Q: What is the target, and where on it does the binder sit?

A: It is a bacterial thioredoxin, a small redox protein. The binder, a nanobody, sits around its active-site loop, on a patch of loops and adjoining helices.

Q: Here is the target: MAGIQDVSSQAFDAVIRDSQVPVLVDFWADWCAPCKAMEPMLEEMNQLLGGRVRFVKVNVDEARQIAIRYQIQSVPTLLVFQAGRPVDTITGVPPRFTLRDRIEKHVL

And here is the starting nanobody: QVQLQESGGGLVQAGGSLRLSCAASGNTFSIEVYGWYRQAPGKEREFVAGIEDGFTGYADSVKGRFTISRDNAKNTVYLQMNSLKPEDTAVYYCAAKLPNTLRFYWGQGTQVTVSS

Folding the sequences together gives this model.
């Protein structure tokens, strides 16, 4: 899968801190069937917005402390970070239009 | 506060079929995710299949051979296993998750043995 990086707990803070654009983080797990169903939509968004938004994913079973820190209690959950801080949270699988609209609010 | 009991395991010849059942009791009305996992001797427990809100997902090793389904009226989830192979031999565990947690409740497991 091109473009969406799986980010370890070790690398997470640097990715969020050092990004020059907003970061969308896809929190997922192997057991999360809706997470897999959402992958094509996220890939499309990455193709459309990848220069203006950085897309990464985090496995909640492997990066437990990150999931706890941001109070991730369900997957899929999308967090948008800007300037090192979370600015939006989307739980569940949003409609494609809704996802794009929510992300674009943070681009400018 | 959720209890899970698996059944339907046993010995079957390669190429055969087996259907596992998992009956849930306790605070079952809000179970969000059911899953099946398996653990072969000397290996870590691995994901097999999951079901949530009509979405189903499978490990690559079982796609096309295994089918997960649920009967909400009976608080029961099933794993239909077809075209069984010796590498499917394992203890199979049912798992359930309630909303607003990433923790699972686990069943006791049922042994599936596939002879060549």
């Amino acid at each position: 899968m091109a473009g969406i990086q799986d980010v370890s707990s070790q690398a997470f803070d640097a990715v969020i801190r050092d990004s020059q654009v907003p970061v969308l983080v896809d929190f997922w797990a192997d057991w999360c069937a809706p997470c897999k169903a959402m992958e094509p939509m996220l890939e499309e968004m990455n193709q459309l917005l990848g220069g203006r938004v950085r897309f990464v994913k985090v496995n909640v079973d492997e990066a437990r402390q990150i999931a706890i820190r941001y109070q991730i209690q369900s997957v899929p959950t999308l967090l948008v970070f800007q300037a090192g801080r979370p600015v939006d949270t989307i739980t569940g699988v949003p409609p494609r239009f809704t996802l794009r609209d929510r992300i674009e609010k943070h681009v400018l | 506060q959720v209890q899970l009991q698996e059944s339907g395991g046993g010995l079957v010849q390669a190429g055969g079929s087996l259907r596992l059942s998992c009956a849930a009791s306790g605070n079952t009305f809000s179970i969000e995710v059911y899953g099946w996992y398996r653990q072969a001797p000397g290996k870590e427990r691995e994901f097999v299949a999951g079901i949530e809100d009509g979405f189903t997902g499978y490990a690559d090793s079982v796609k096309g051979r295994f089918t997960i389904s649920r009967d909400n009226a009976k608080n029961t989830v099933y794993l239909q296993m077809n075209s069984l192979k010796p590498e499917d031999t394992a203890v199979y565990y049912c798992a359930a998750k309630l909303p607003n947690t990433l923790r699972f409740y686990w069943g006791q497991g049922t042994q599936v043995t596939v002879s060549s």

With residues numbered sequentially along each chain, not by an antibody scheme, what touches what?

A: The site comprises target loop residues D30, W31, C32, V60, D61 and I72 to V75, plus helical A33, P34, A37 and A67. Binder V33, F47, K97, L102 and F104 surround target W31, while binder E52 and F55 meet target P34. All structures and outcomes here are computer predictions, with no binding measured.

Q: The first trial is T101S+F104L, both in the binder's CDR3. What happens?

A: Predicted affinity rises, and the pair becomes the running best. Serine keeps threonine's backbone-to-backbone hydrogen bond with target Q73, and leucine rests against target W31 as phenylalanine did. Smaller side chains may fit more easily, but neither mutation can be credited alone.

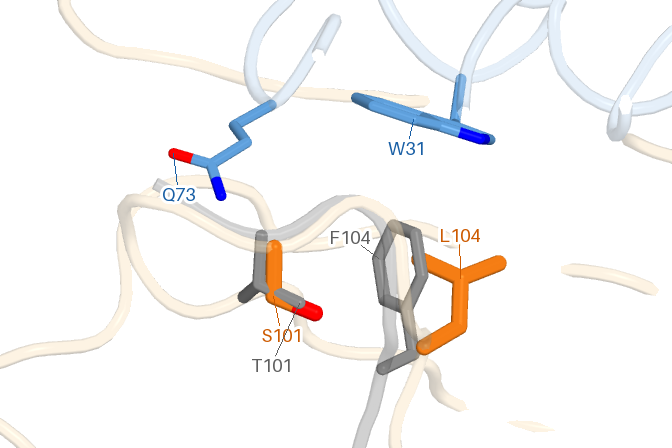
T101S+F104L near target W31 and Q73, with old side chains gray, new ones orange and target residues blue. Throughout, dashed lines are the polar contacts of just the one model drawn; only those that persist from model to model count as bonds in the text.

Q: What does G57N do in CDR2?

A: It ranks about the same and is not kept. Glycine only grazes target A33, whereas asparagine leans on it and hydrogen-bonds to the backbone of target D30. Binder F55 loses target P34, however, which may cancel the benefit.

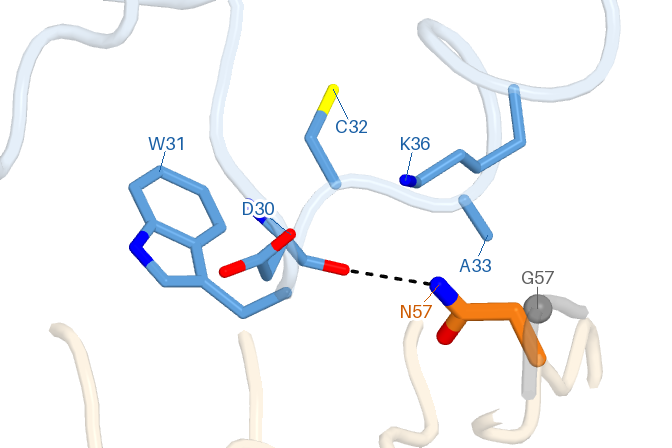
G57N beside target D30, W31 and A33.

Q: And L102P, in CDR3?

A: The predicted loss is large. In the running best, leucine touches target W31, V60, I72, Q73 and S74; with proline, the nanobody has no reliable placement. Proline is shorter and constrains the backbone, so it probably cannot fill this largely hydrophobic hollow.

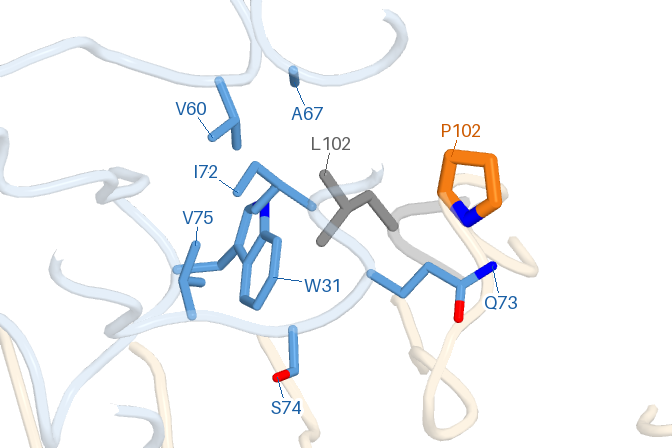
L102P laid onto the earlier pose, near target W31, V60 and I72 to V75.

Q: How does the CDR2 pair F55I+G57F fare?

A: It underperforms in silico. F55 covers target A33, P34 and A37, but isoleucine makes no lasting contact, while the new F57 reaches target W31 and A33. Binder F47 also loses target W31, E52 loses P34, and S101 loses its bond to Q73. Moving the ring seems to unsettle the interface, though either mutation could be responsible.

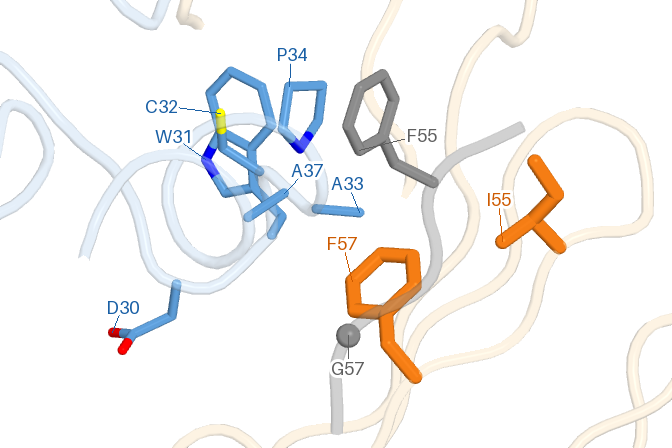
F55I+G57F beside target W31, A33, P34 and A37.

Q: What about V33Y, in CDR1?

A: Predicted affinity falls sharply. Binder V33 lies against target W31, and with tyrosine the complex becomes too uncertain to read. A space that suits valine is probably too tight for an aromatic ring.

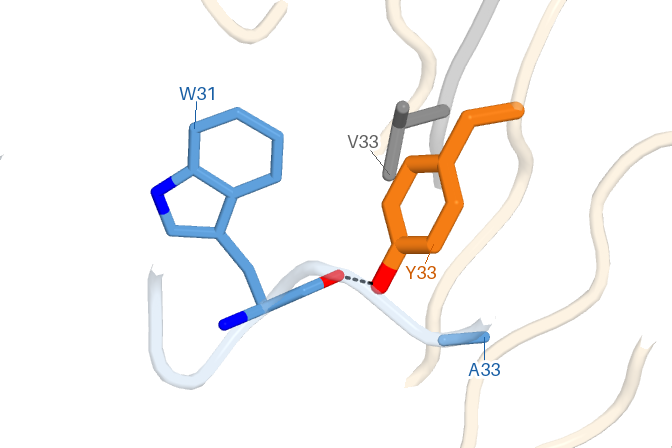
Binder V33Y near target W31 and A33.

Q: Back in CDR3, what comes of N100G?

A: It brings a predicted gain and joins the running best. Both residues merely brush target Q73, and binder S101 actually loses its backbone bond to that residue. The contacts don't explain the gain; glycine may let the loop bend more comfortably.

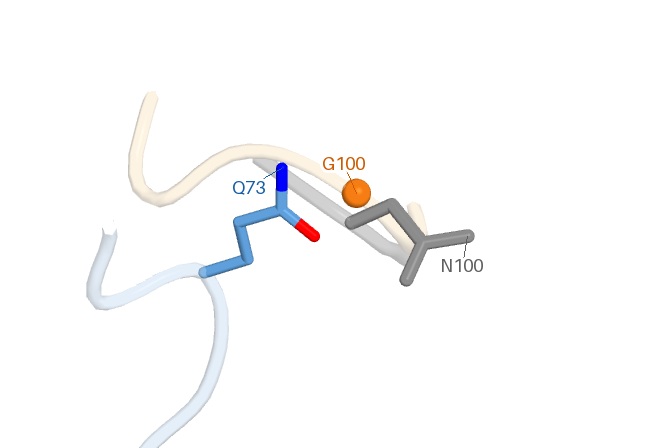
N100G beside target Q73.

Q: How does L104W rank?

A: Far worse. Binder L104 sits against target W31, but tryptophan leaves the nanobody without a dependable position. Phenylalanine fits here in the starting design, so the likely trouble is the larger double ring rather than aromatic character itself.

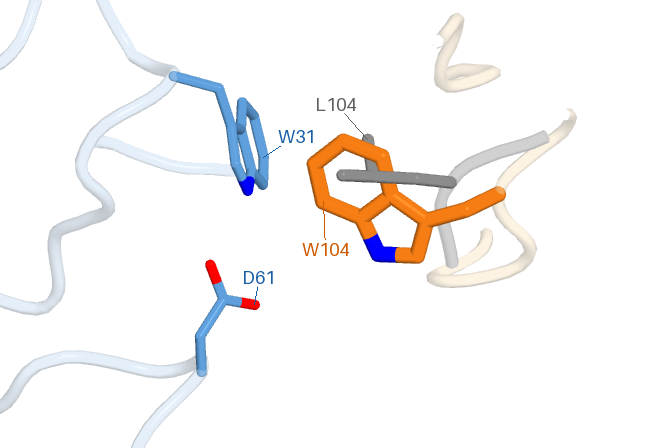
L104W laid onto the earlier pose, near target W31 and D61.

Q: What does F55L do?

A: Predicted affinity holds about level, and the running best keeps phenylalanine. Leucine still touches target A33 and P34 but no longer reaches A37. In this background, a smaller hydrophobic side chain apparently covers enough of the helix.

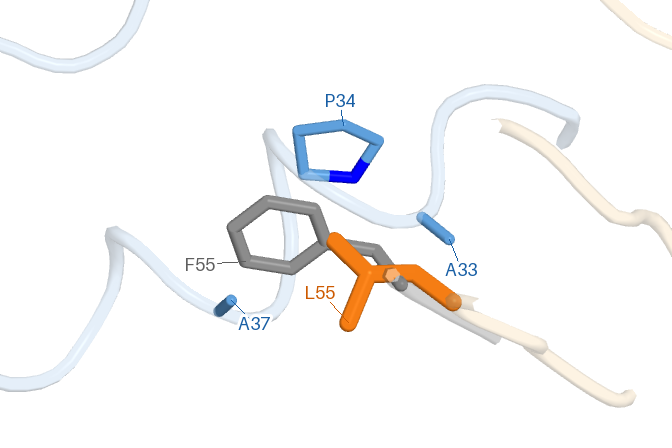
F55L beside target A33, P34 and A37.

Q: And G50V, in CDR2?

A: It underperforms badly in silico. Glycine lies just within reach of target W31 and A33, and valine yields no trustworthy arrangement of the two proteins. Glycine probably leaves room for the target to approach, and a branched side chain would take that room away.

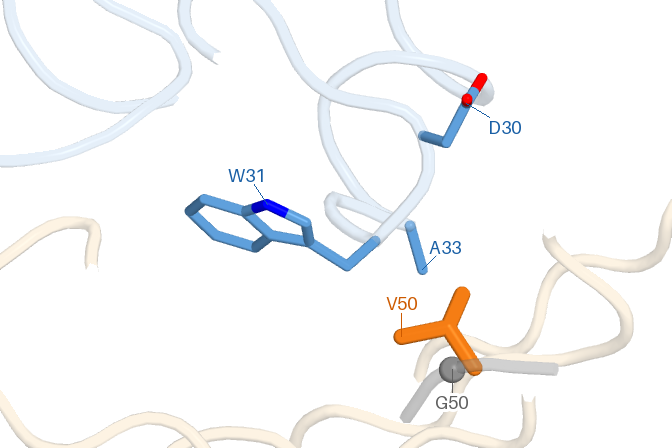
G50V near target D30, W31 and A33.

Q: What happens with Y34M, in CDR1?

A: There is no real predicted gain or loss, so tyrosine stays. Neither residue at binder position 34 touches the target consistently, which plausibly explains why the swap matters so little.

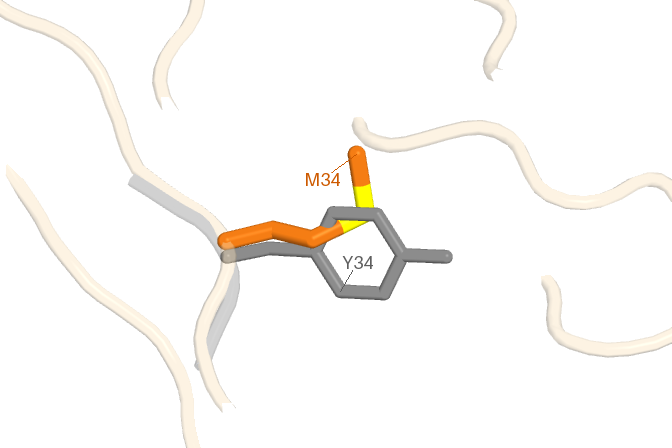
Binder Y34M, with no target residue close enough to draw.

Q: How about E52Q, in CDR2?

A: It outperforms the running best in silico and is carried forward. Glutamine keeps glutamate's contact with target P34 and adds a hydrogen bond to the backbone of target V75. Its amide can donate to a backbone carbonyl, which a charged glutamate cannot, and losing the charge may also suit this rather nonpolar spot.

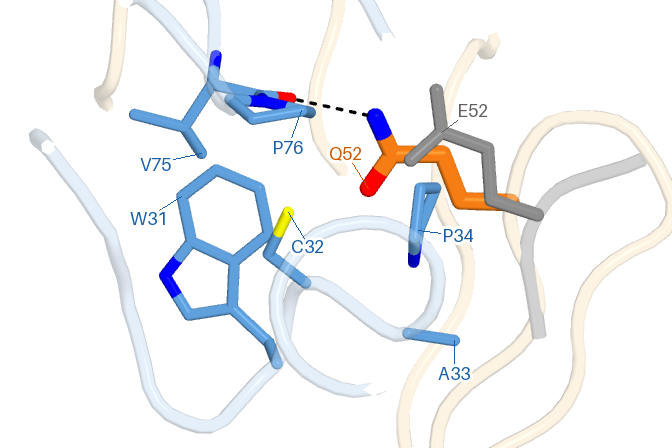
E52Q among target W31, P34 and V75.

Q: What does F55L do with Q52 in place?

A: This time it ranks far worse. The nanobody shifts, and leucine leaves the helix that F55 covers for target W31, V60 and I72 to V75, roughly where binder L102 sits in the running best. Two hydrogen bonds to the target backbone disappear: binder Q52 to V75, and binder K97 to Q73, which the running best has by now acquired. Phenylalanine may help hold this orientation, and a mutation tolerated in one background can be costly in another.

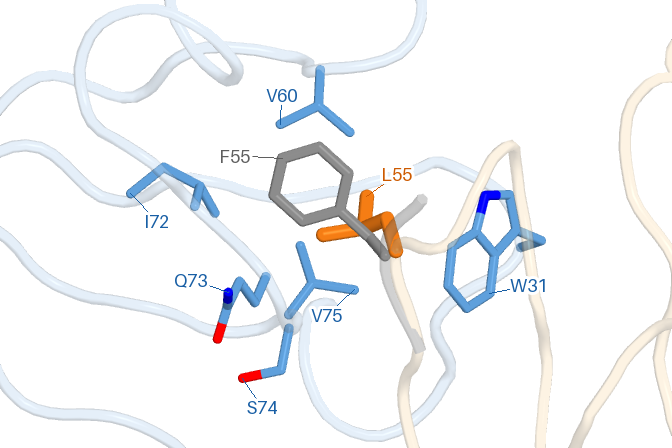
F55L with the old binder laid onto the new pose, near target W31, V60 and I72 to V75.

Q: What is the result of L102I?

A: A steep fall in predicted affinity. Isoleucine retains target V60, I72, Q73 and S74 but misses W31, and the bonds from binder Q52 and K97 both go. It is the same size as leucine but branches nearer the backbone, so shape appears to matter as well as hydrophobicity.

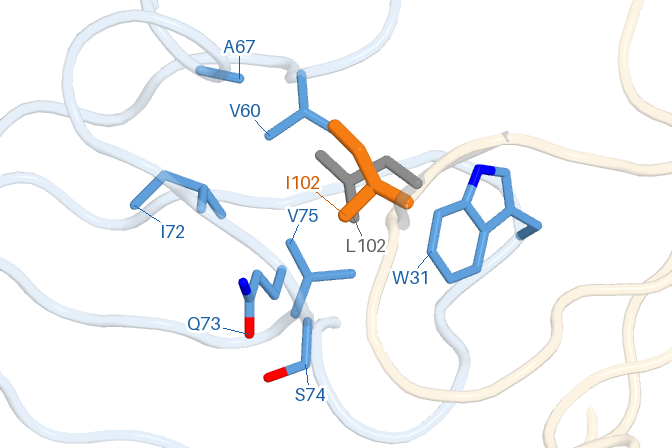
L102I among target W31, V60 and I72 to V75.

Q: And L104M?

A: It gives a heavy predicted loss. Methionine touches target W31 just as leucine does, yet binder L102 loses target I72, and the Q52 and K97 bonds vanish. The local contact doesn't account for this; a longer, more flexible chain may brace CDR3 less well.

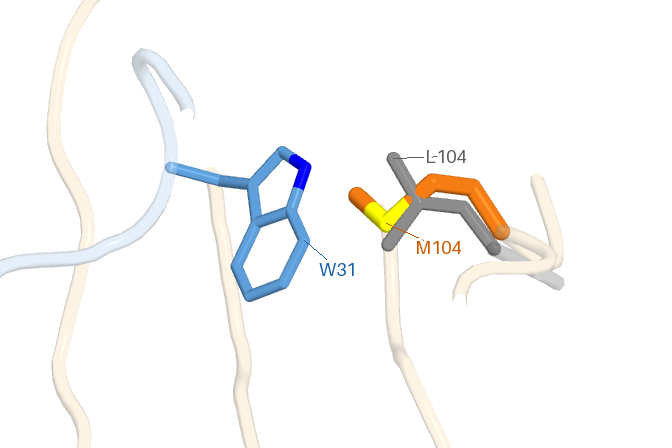
L104M beside target W31.

Q: How does G100Y compare with the running best?

A: It ranks worse. Tyrosine, like glycine, only skims target Q73. Binder S101 regains its backbone bond to Q73, but the Q52 and K97 bonds are lost. Glycine now outranks both asparagine and tyrosine, suggesting that this position serves loop shape more than contact.

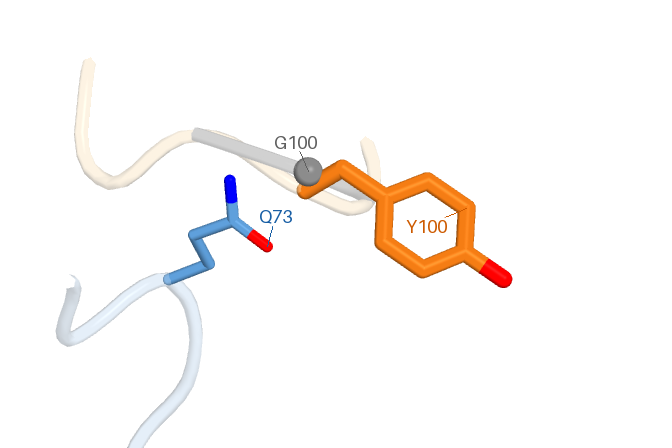
G100Y beside target Q73.

Q: What does K97A do, in CDR3?

A: Predicted affinity falls a long way. Lysine rests against target W31 and hydrogen-bonds to the backbone of target Q73, while alanine holds on to neither. Binder L102 picks up target V75, but Q52 loses its bond there. Lysine seems to do two jobs, with its carbon chain against the ring and its amino group as a donor.

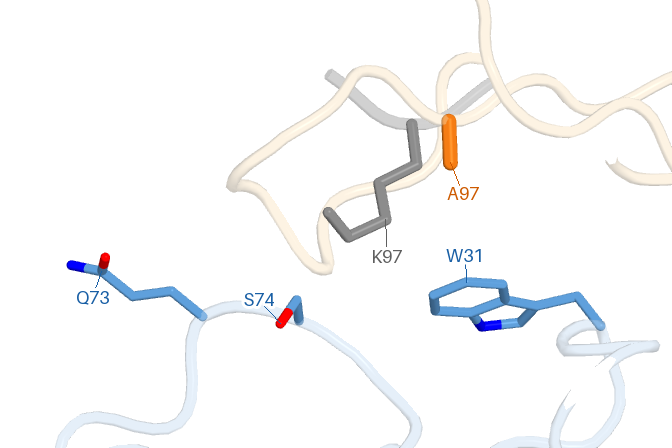
K97A near target W31, Q73 and S74.

Q: Which design comes out best overall?

A: The one carrying E52Q+N100G+T101S+F104L. It ranks far better than the start, though its predicted interface is only moderately certain.

Its sequence is: QVQLQESGGGLVQAGGSLRLSCAASGNTFSIEVYGWYRQAPGKEREFVAGIQDGFTGYADSVKGRFTISRDNAKNTVYLQMNSLKPEDTAVYYCAAKLPGSLRLYWGQGTQVTVSS

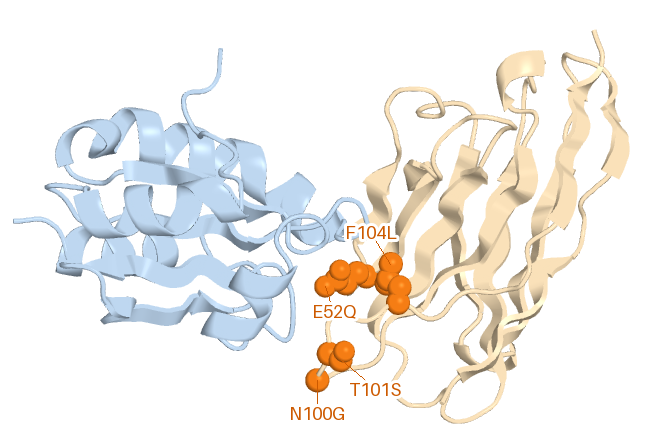
The final complex, with the target pale blue, the binder pale orange and the changed side chains as orange spheres.

Q: So what does this target want from a binder?

A: The predictions favor a snug, mostly hydrophobic enclosure for target W31, formed by binder V33, F47, K97, L102 and L104. Position 102 does best with leucine, which also reaches target V60 and I72 to S74. Leucine also suits 104, although its advantage over phenylalanine is never separated from T101S. Phenylalanine is the safer choice at 55, over target A33, P34 and A37.

They also favor two donors to the target's backbone, glutamine at binder 52 for V75 and lysine at 97 for Q73, along with glycine at 50 and 100. The things to avoid are added bulk at binder 33, 50 and 100, proline or isoleucine at 102, tryptophan or methionine at 104, alanine at 97, and leucine at 55 alongside Q52. Even a conservative swap beside target W31 can carry a large predicted cost.